Scientist: The target is the bacteriophage CII protein: MFSKKGNSFPVGRDTLTDTEFAQVISSALKVEFGSARNSAKIIMQWTGVSQRTAKNWLSGANSPNGVHLILLARESNAVLKAMMLLAERPEMSLGASLFSLRRLLTETMAALDQVI

The starting antibody Fv, numbered sequentially along each chain, is: VH: QVQLQQSDAELVKPGASVKISCKASGYTFTDYAMHWAKQKPEQGLEWIGYIDLGRDVIKYNEKFKGKATLTADKSSSTAYMQLNSLTSEDSAVYFCKRGRHTHWGQGTTLTVSS VL: DIQMTQSPASLSVSVGETVTITCRASENLLNLVAWYQQKQGKSPQLLVYAAKKLEDGVPSRFSGSGSGTQYSLKINSLQSEDFGSYYCQHSLTSRYTFGGGTRLEIK

Colleague: All structures and effects on binding here are computed predictions, not measurements.

Scientist: Rate heavy-chain Y32->S: helps, hurts, or neutral?

Colleague: It is predicted to hurt badly. In CDR-H1, Y32 lies against target loop residues V11 and G12 and hydrogen-bonds to the V11 backbone. Serine probably cannot reach that far, and the variant has no reliable placement on the target.

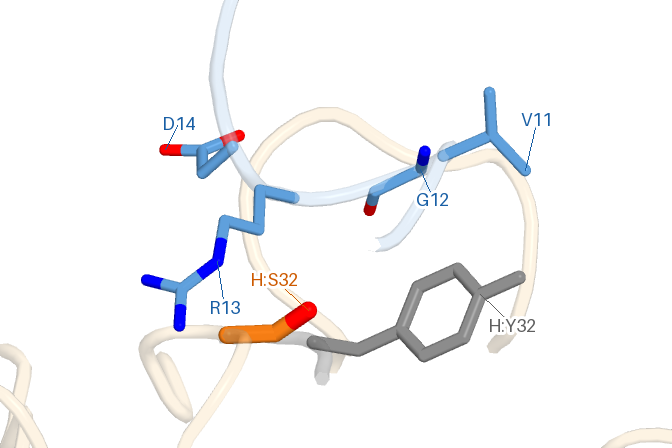
Heavy-chain Y32->S, overlaid on the earlier pose near target V11 to D14, with the old side chain gray, the new one orange and target residues blue. Dashes in these pictures mark polar contacts in a single prediction; the description keeps to bonds found in a majority of the models.

Scientist: Can you tell me whether light-chain L30->Y damages the interface?

Colleague: No, it likely benefits binding. This CDR-L1 leucine touches target V24, S27 and A82. Tyrosine keeps those and adds A28 and L85, so its broad ring seems to cover this largely nonpolar helical patch more fully. This variant becomes the baseline.

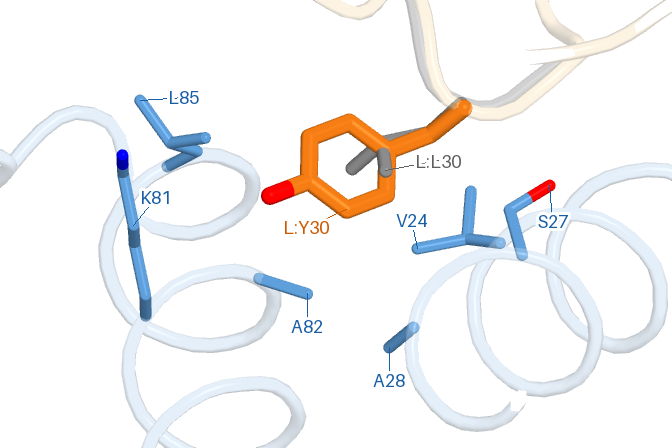
Light-chain L30->Y beside target V24, S27, A28, A82 and L85.

Scientist: I'm curious whether light-chain Y30->M holds the target more firmly than the baseline does.

Colleague: No, less firmly, by the prediction. Methionine keeps target V24, A82 and L85 but loses S27 and A28. A flexible nonpolar chain apparently covers the patch less well than a ring, so tyrosine stays.

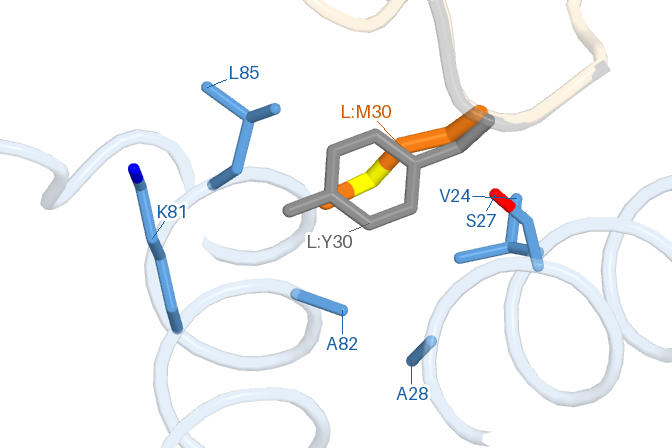
Light-chain Y30->M beside target V24, S27, A28, A82 and L85.

Scientist: How do you rate heavy-chain Y50->N with light-chain K53->T?

Colleague: The pair is predicted to help. In CDR-H2, Y50 rests against target D14, which the smaller asparagine only grazes. In CDR-L2, threonine keeps lysine's contact with target T19. The backbone bonding also moves: heavy-chain T30 gains a hydrogen bond to target G12, while heavy-chain D31 loses one to target R13. Neither change can be credited alone, and both enter the baseline.

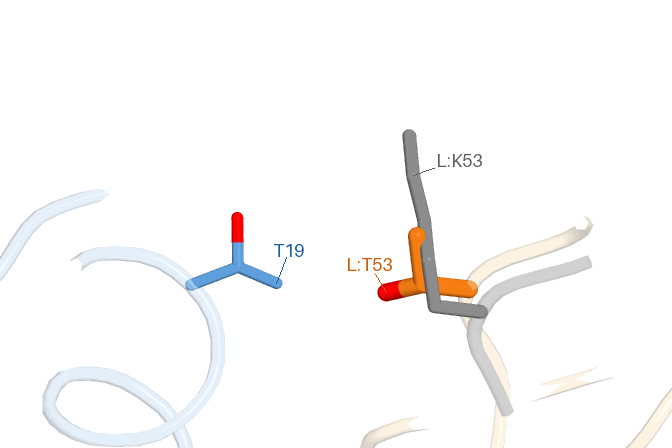
Light-chain K53->T beside target T19.

Scientist: Does heavy-chain D31->I/Y32->D with light-chain A50->E damage the interface?

Colleague: Yes, binding likely suffers. Both heavy-chain positions only skim the target loop by now, before and after the changes. Light-chain A50 sits against target E20. Glutamate there hydrogen-bonds to target T19 and touches Q23, but brings its negative charge close to E20. The pose shifts, and heavy-chain H101 loses its hydrogen bond to that same target glutamate. Repulsion is a plausible cause, though it isn't isolated. The baseline stays.

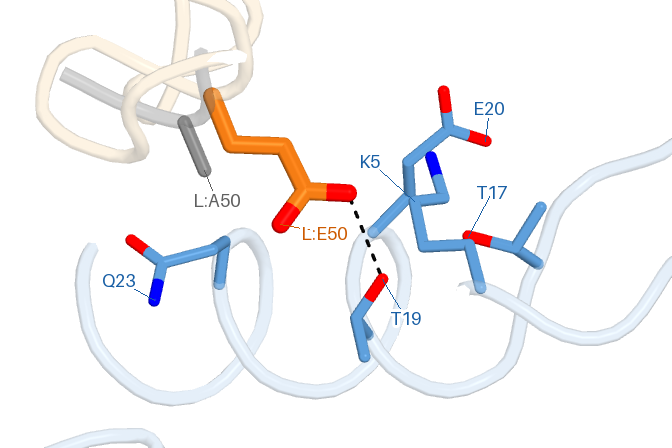
Light-chain A50->E beside target T19, E20 and Q23.

Scientist: Would heavy-chain H101->L with light-chain E55->A/R95->P hold the target more firmly?

Colleague: Yes, the prediction is a firmer hold. In CDR-H3, leucine gives up histidine's hydrogen bond to target E20 and only brushes T17 and E20. Neither light-chain position has a lasting target contact, before or after. Elsewhere, heavy-chain N50 gains a hydrogen bond to target D14 as light-chain Y96 loses one, and light-chain A50 gains contact with target T19. The contacts don't clearly explain the gain. All three changes carry forward.

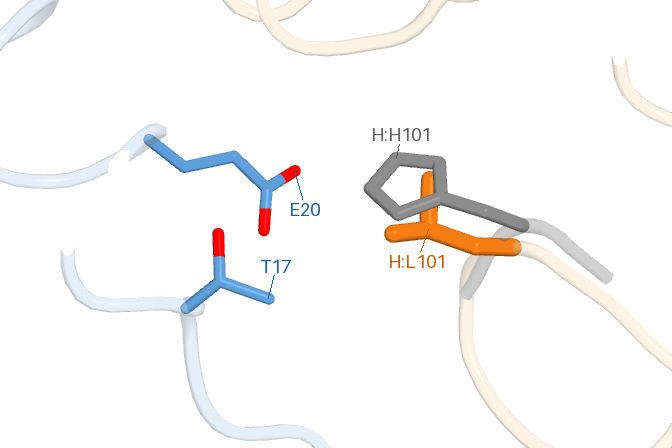
Heavy-chain H101->L beside target T17 and E20.

Scientist: Rate heavy-chain G99->Y with light-chain Y30->R.

Colleague: They are predicted to hurt severely, with no dependable binding pose left. G99 in CDR-H3 lies just within reach of target D14, where a ring may not fit. Arginine replaces the tyrosine on the target's V24, A82 and L85 patch, putting a charge on a nonpolar surface. Either could be responsible, and neither is kept.

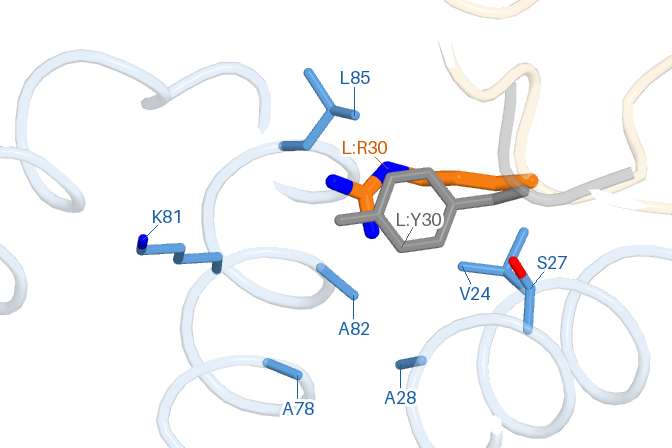
Light-chain Y30->R beside target V24, S27, A28, K81, A82 and L85.

Scientist: Can you tell me whether heavy-chain G54->L with light-chain N31->T/A50->Y damages the interface?

Colleague: Yes, binding likely suffers greatly. Light-chain N31 hydrogen-bonds to target Q23 and S27, while threonine keeps only the Q23 bond. Tyrosine touches target T19 and E20 as alanine does, but with far more bulk. The CDR-H2 change trades glancing contact with target V11 and G12 for glancing contact with R13. The pose shifts, pulling light-chain L32 off target L16 and light-chain Y49 off target T19. Crowding may contribute, but the causes can't be separated. The baseline stands.

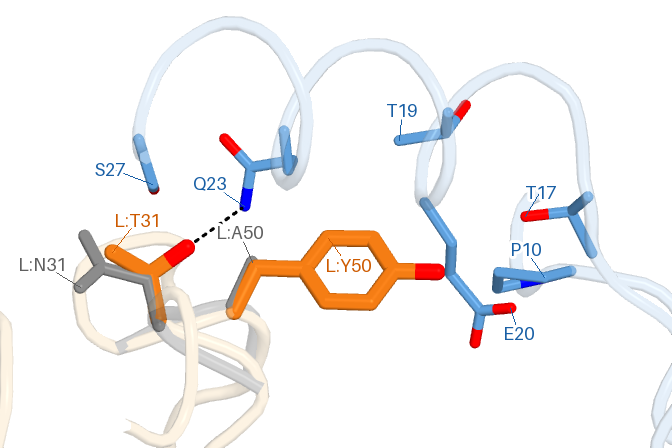
Light-chain N31->T/A50->Y near target T19, E20, Q23 and S27, with the old binder overlaid on the new pose.

Scientist: I'm curious whether heavy-chain R100->H with light-chain N31->Y holds the target more firmly.

Colleague: No, much less firmly in the prediction. R100 in CDR-H3 lies against target D14 and forms a salt bridge with E20. Histidine hydrogen-bonds to both but is mostly uncharged, and the salt bridge goes. The tyrosine touches target Q23 and S27 and hydrogen-bonds to K30, but loses asparagine's bonds to Q23 and S27. The new bonds apparently don't replace the charge pairing, the helix bonds, or both. The pair is dropped.

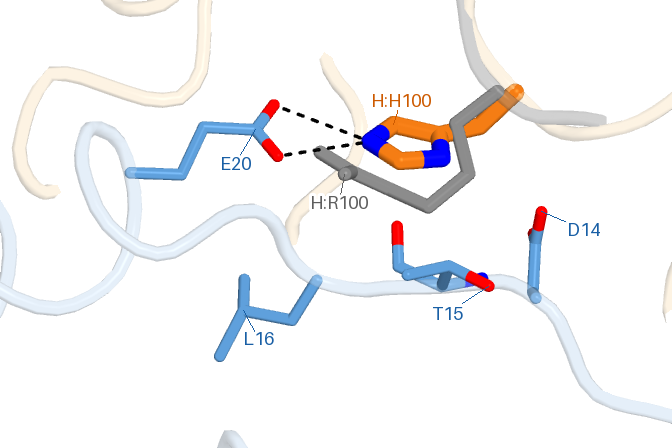
Heavy-chain R100->H beside target D14, T15, L16 and E20.

Scientist: Heavy-chain T30->N: helps, hurts, or neutral?

Colleague: It is predicted to be about neutral. The backbone hydrogen bond to target G12 disappears, and asparagine makes no lasting contact. Heavy-chain D52 also leaves target G12, while light-chain L92 gains target L85. That backbone bond seems dispensable, but the baseline keeps threonine.

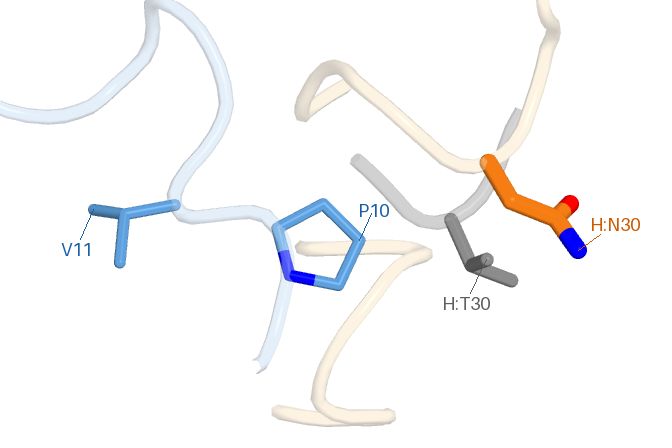
Heavy-chain T30->N near target P10 and V11.

Scientist: Does heavy-chain L53->G with light-chain L32->M damage the interface?

Colleague: Yes, binding likely suffers. Glycine loses a faint contact with target G12. Methionine touches the same target residues as light-chain L32, namely L16, E20 and V24, and light-chain L92 and T93 even gain target L85. The contacts don't explain the decline, though both changes add flexibility, which may carry a cost. Both leucines stay.

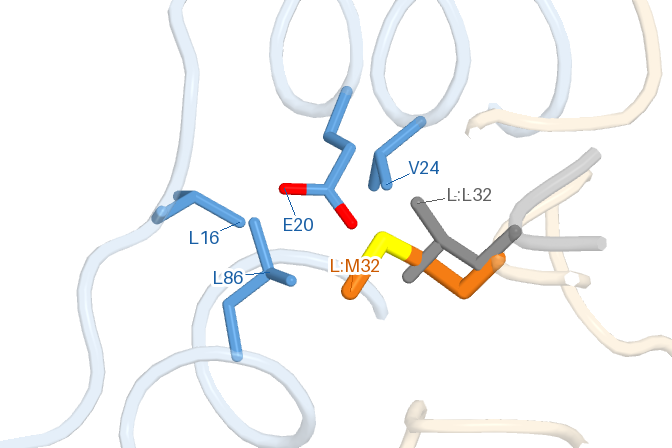
Light-chain L32->M beside target L16, E20, V24 and L86.

Scientist: Would heavy-chain G99->F/R100->L with light-chain L32->I hold the target more firmly?

Colleague: No, far less firmly is the prediction, and no trustworthy pose emerges. Phenylalanine adds bulk near target D14, and leucine cannot form arginine's salt bridge with target E20. Isoleucine branches closer to the backbone than leucine and may fit differently against target L16 and V24. Any of these could matter, and none is kept.

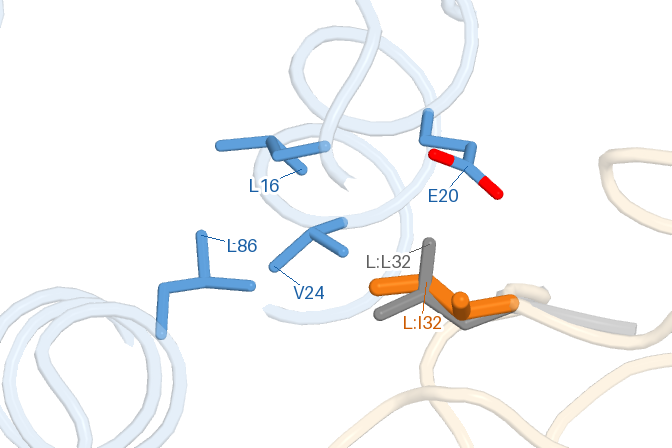
Light-chain L32->I beside target L16, E20, V24 and L86.

Scientist: Rate light-chain Y49->S.

Colleague: It is predicted to hurt. Y49 is a framework residue, yet its ring rests on target T19 and E20. Serine makes no lasting contact, and neighbouring light-chain A50 loses target T19 too. Heavy-chain A33 and D52 also lose their contacts with the target loop. The ring probably helps seat the binder against the helix, and it stays.

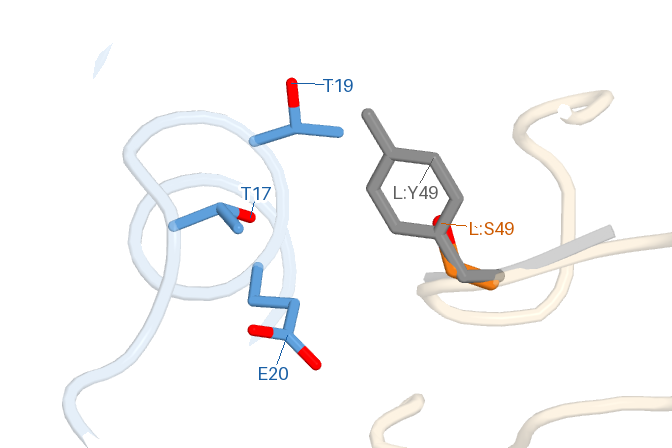
Light-chain Y49->S beside target T17, T19 and E20.

Scientist: Can you tell me whether light-chain N28->R/L32->F/T93->V damages the interface?

Colleague: Yes, binding likely suffers heavily, and the variant cannot be placed reliably. In the baseline, N28 only grazes target V31, and T93 only grazes target L85. L32 is more closely engaged, against target L16, E20 and V24, so an oversized ring there is a reasonable suspect, though unproven. The baseline is unchanged.

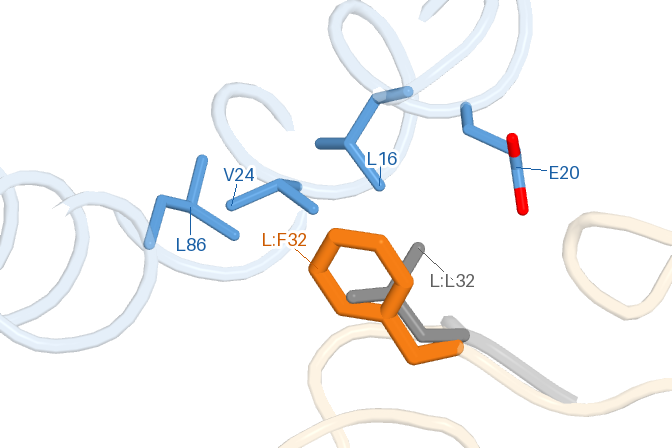
Light-chain L32->F, overlaid on the earlier pose near target L16, E20, V24 and L86.

Scientist: I'm curious whether heavy-chain G99->L holds the target more firmly.

Colleague: No, the predicted hold is far weaker. Leucine presses against target D14, which glycine hardly reaches, while heavy-chain R100 loses its contact there and gains packing against target E20. Light-chain A50 also loses target T19. A greasy side chain probably crowds the aspartate's polar surroundings. That fits the tyrosine and phenylalanine variants too, and here the change is isolated. Glycine stays.

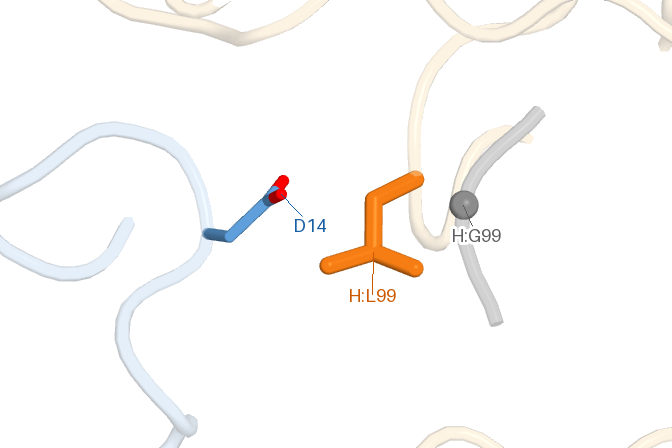
Heavy-chain G99->L beside target D14.

Scientist: Which design is best overall?

Colleague: The one with heavy-chain Y50->N/H101->L and light-chain L30->Y/K53->T/E55->A/R95->P. It is predicted to bind far better than the start, with a confidently modelled interface: VH: QVQLQQSDAELVKPGASVKISCKASGYTFTDYAMHWAKQKPEQGLEWIGNIDLGRDVIKYNEKFKGKATLTADKSSSTAYMQLNSLTSEDSAVYFCKRGRLTHWGQGTTLTVSS VL: DIQMTQSPASLSVSVGETVTITCRASENLYNLVAWYQQKQGKSPQLLVYAAKTLADGVPSRFSGSGSGTQYSLKINSLQSEDFGSYYCQHSLTSPYTFGGGTRLEIK

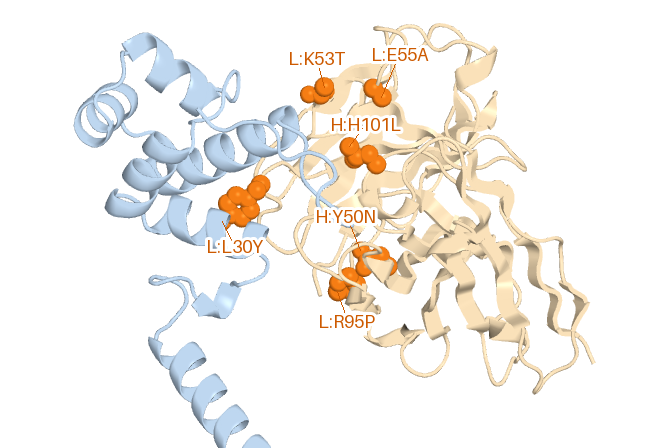
The whole final complex, with the target pale blue, the binder pale orange and side chains that differ from the start as orange spheres.

Scientist: What does this target want from a binder?

Colleague: The predictions favor polar partners and space around its acidic residues. Heavy-chain H35 and N50 hydrogen-bond to target D14, heavy-chain R100 pairs with target E20, and heavy-chain 99 does best as glycine. The final model also has salt bridges from heavy-chain D31 to target R13 and from heavy-chain K59 to target E88, though neither is tested alone.

On the target's helices, they favor aromatic cover: light-chain Y30 over target V24, S27, A28, A82 and L85, and light-chain Y49 over target T19 and E20. With less certainty, since the evidence comes from combined changes, they also favor light-chain N31 for bonding to target Q23 and S27, leucine at light-chain 32, and a small uncharged residue at light-chain 50.

They argue against bulk at heavy-chain 99, against shrinking heavy-chain Y32 or light-chain Y49 to serine and, more tentatively, against removing the positive charge or adding a negative one beside target E20.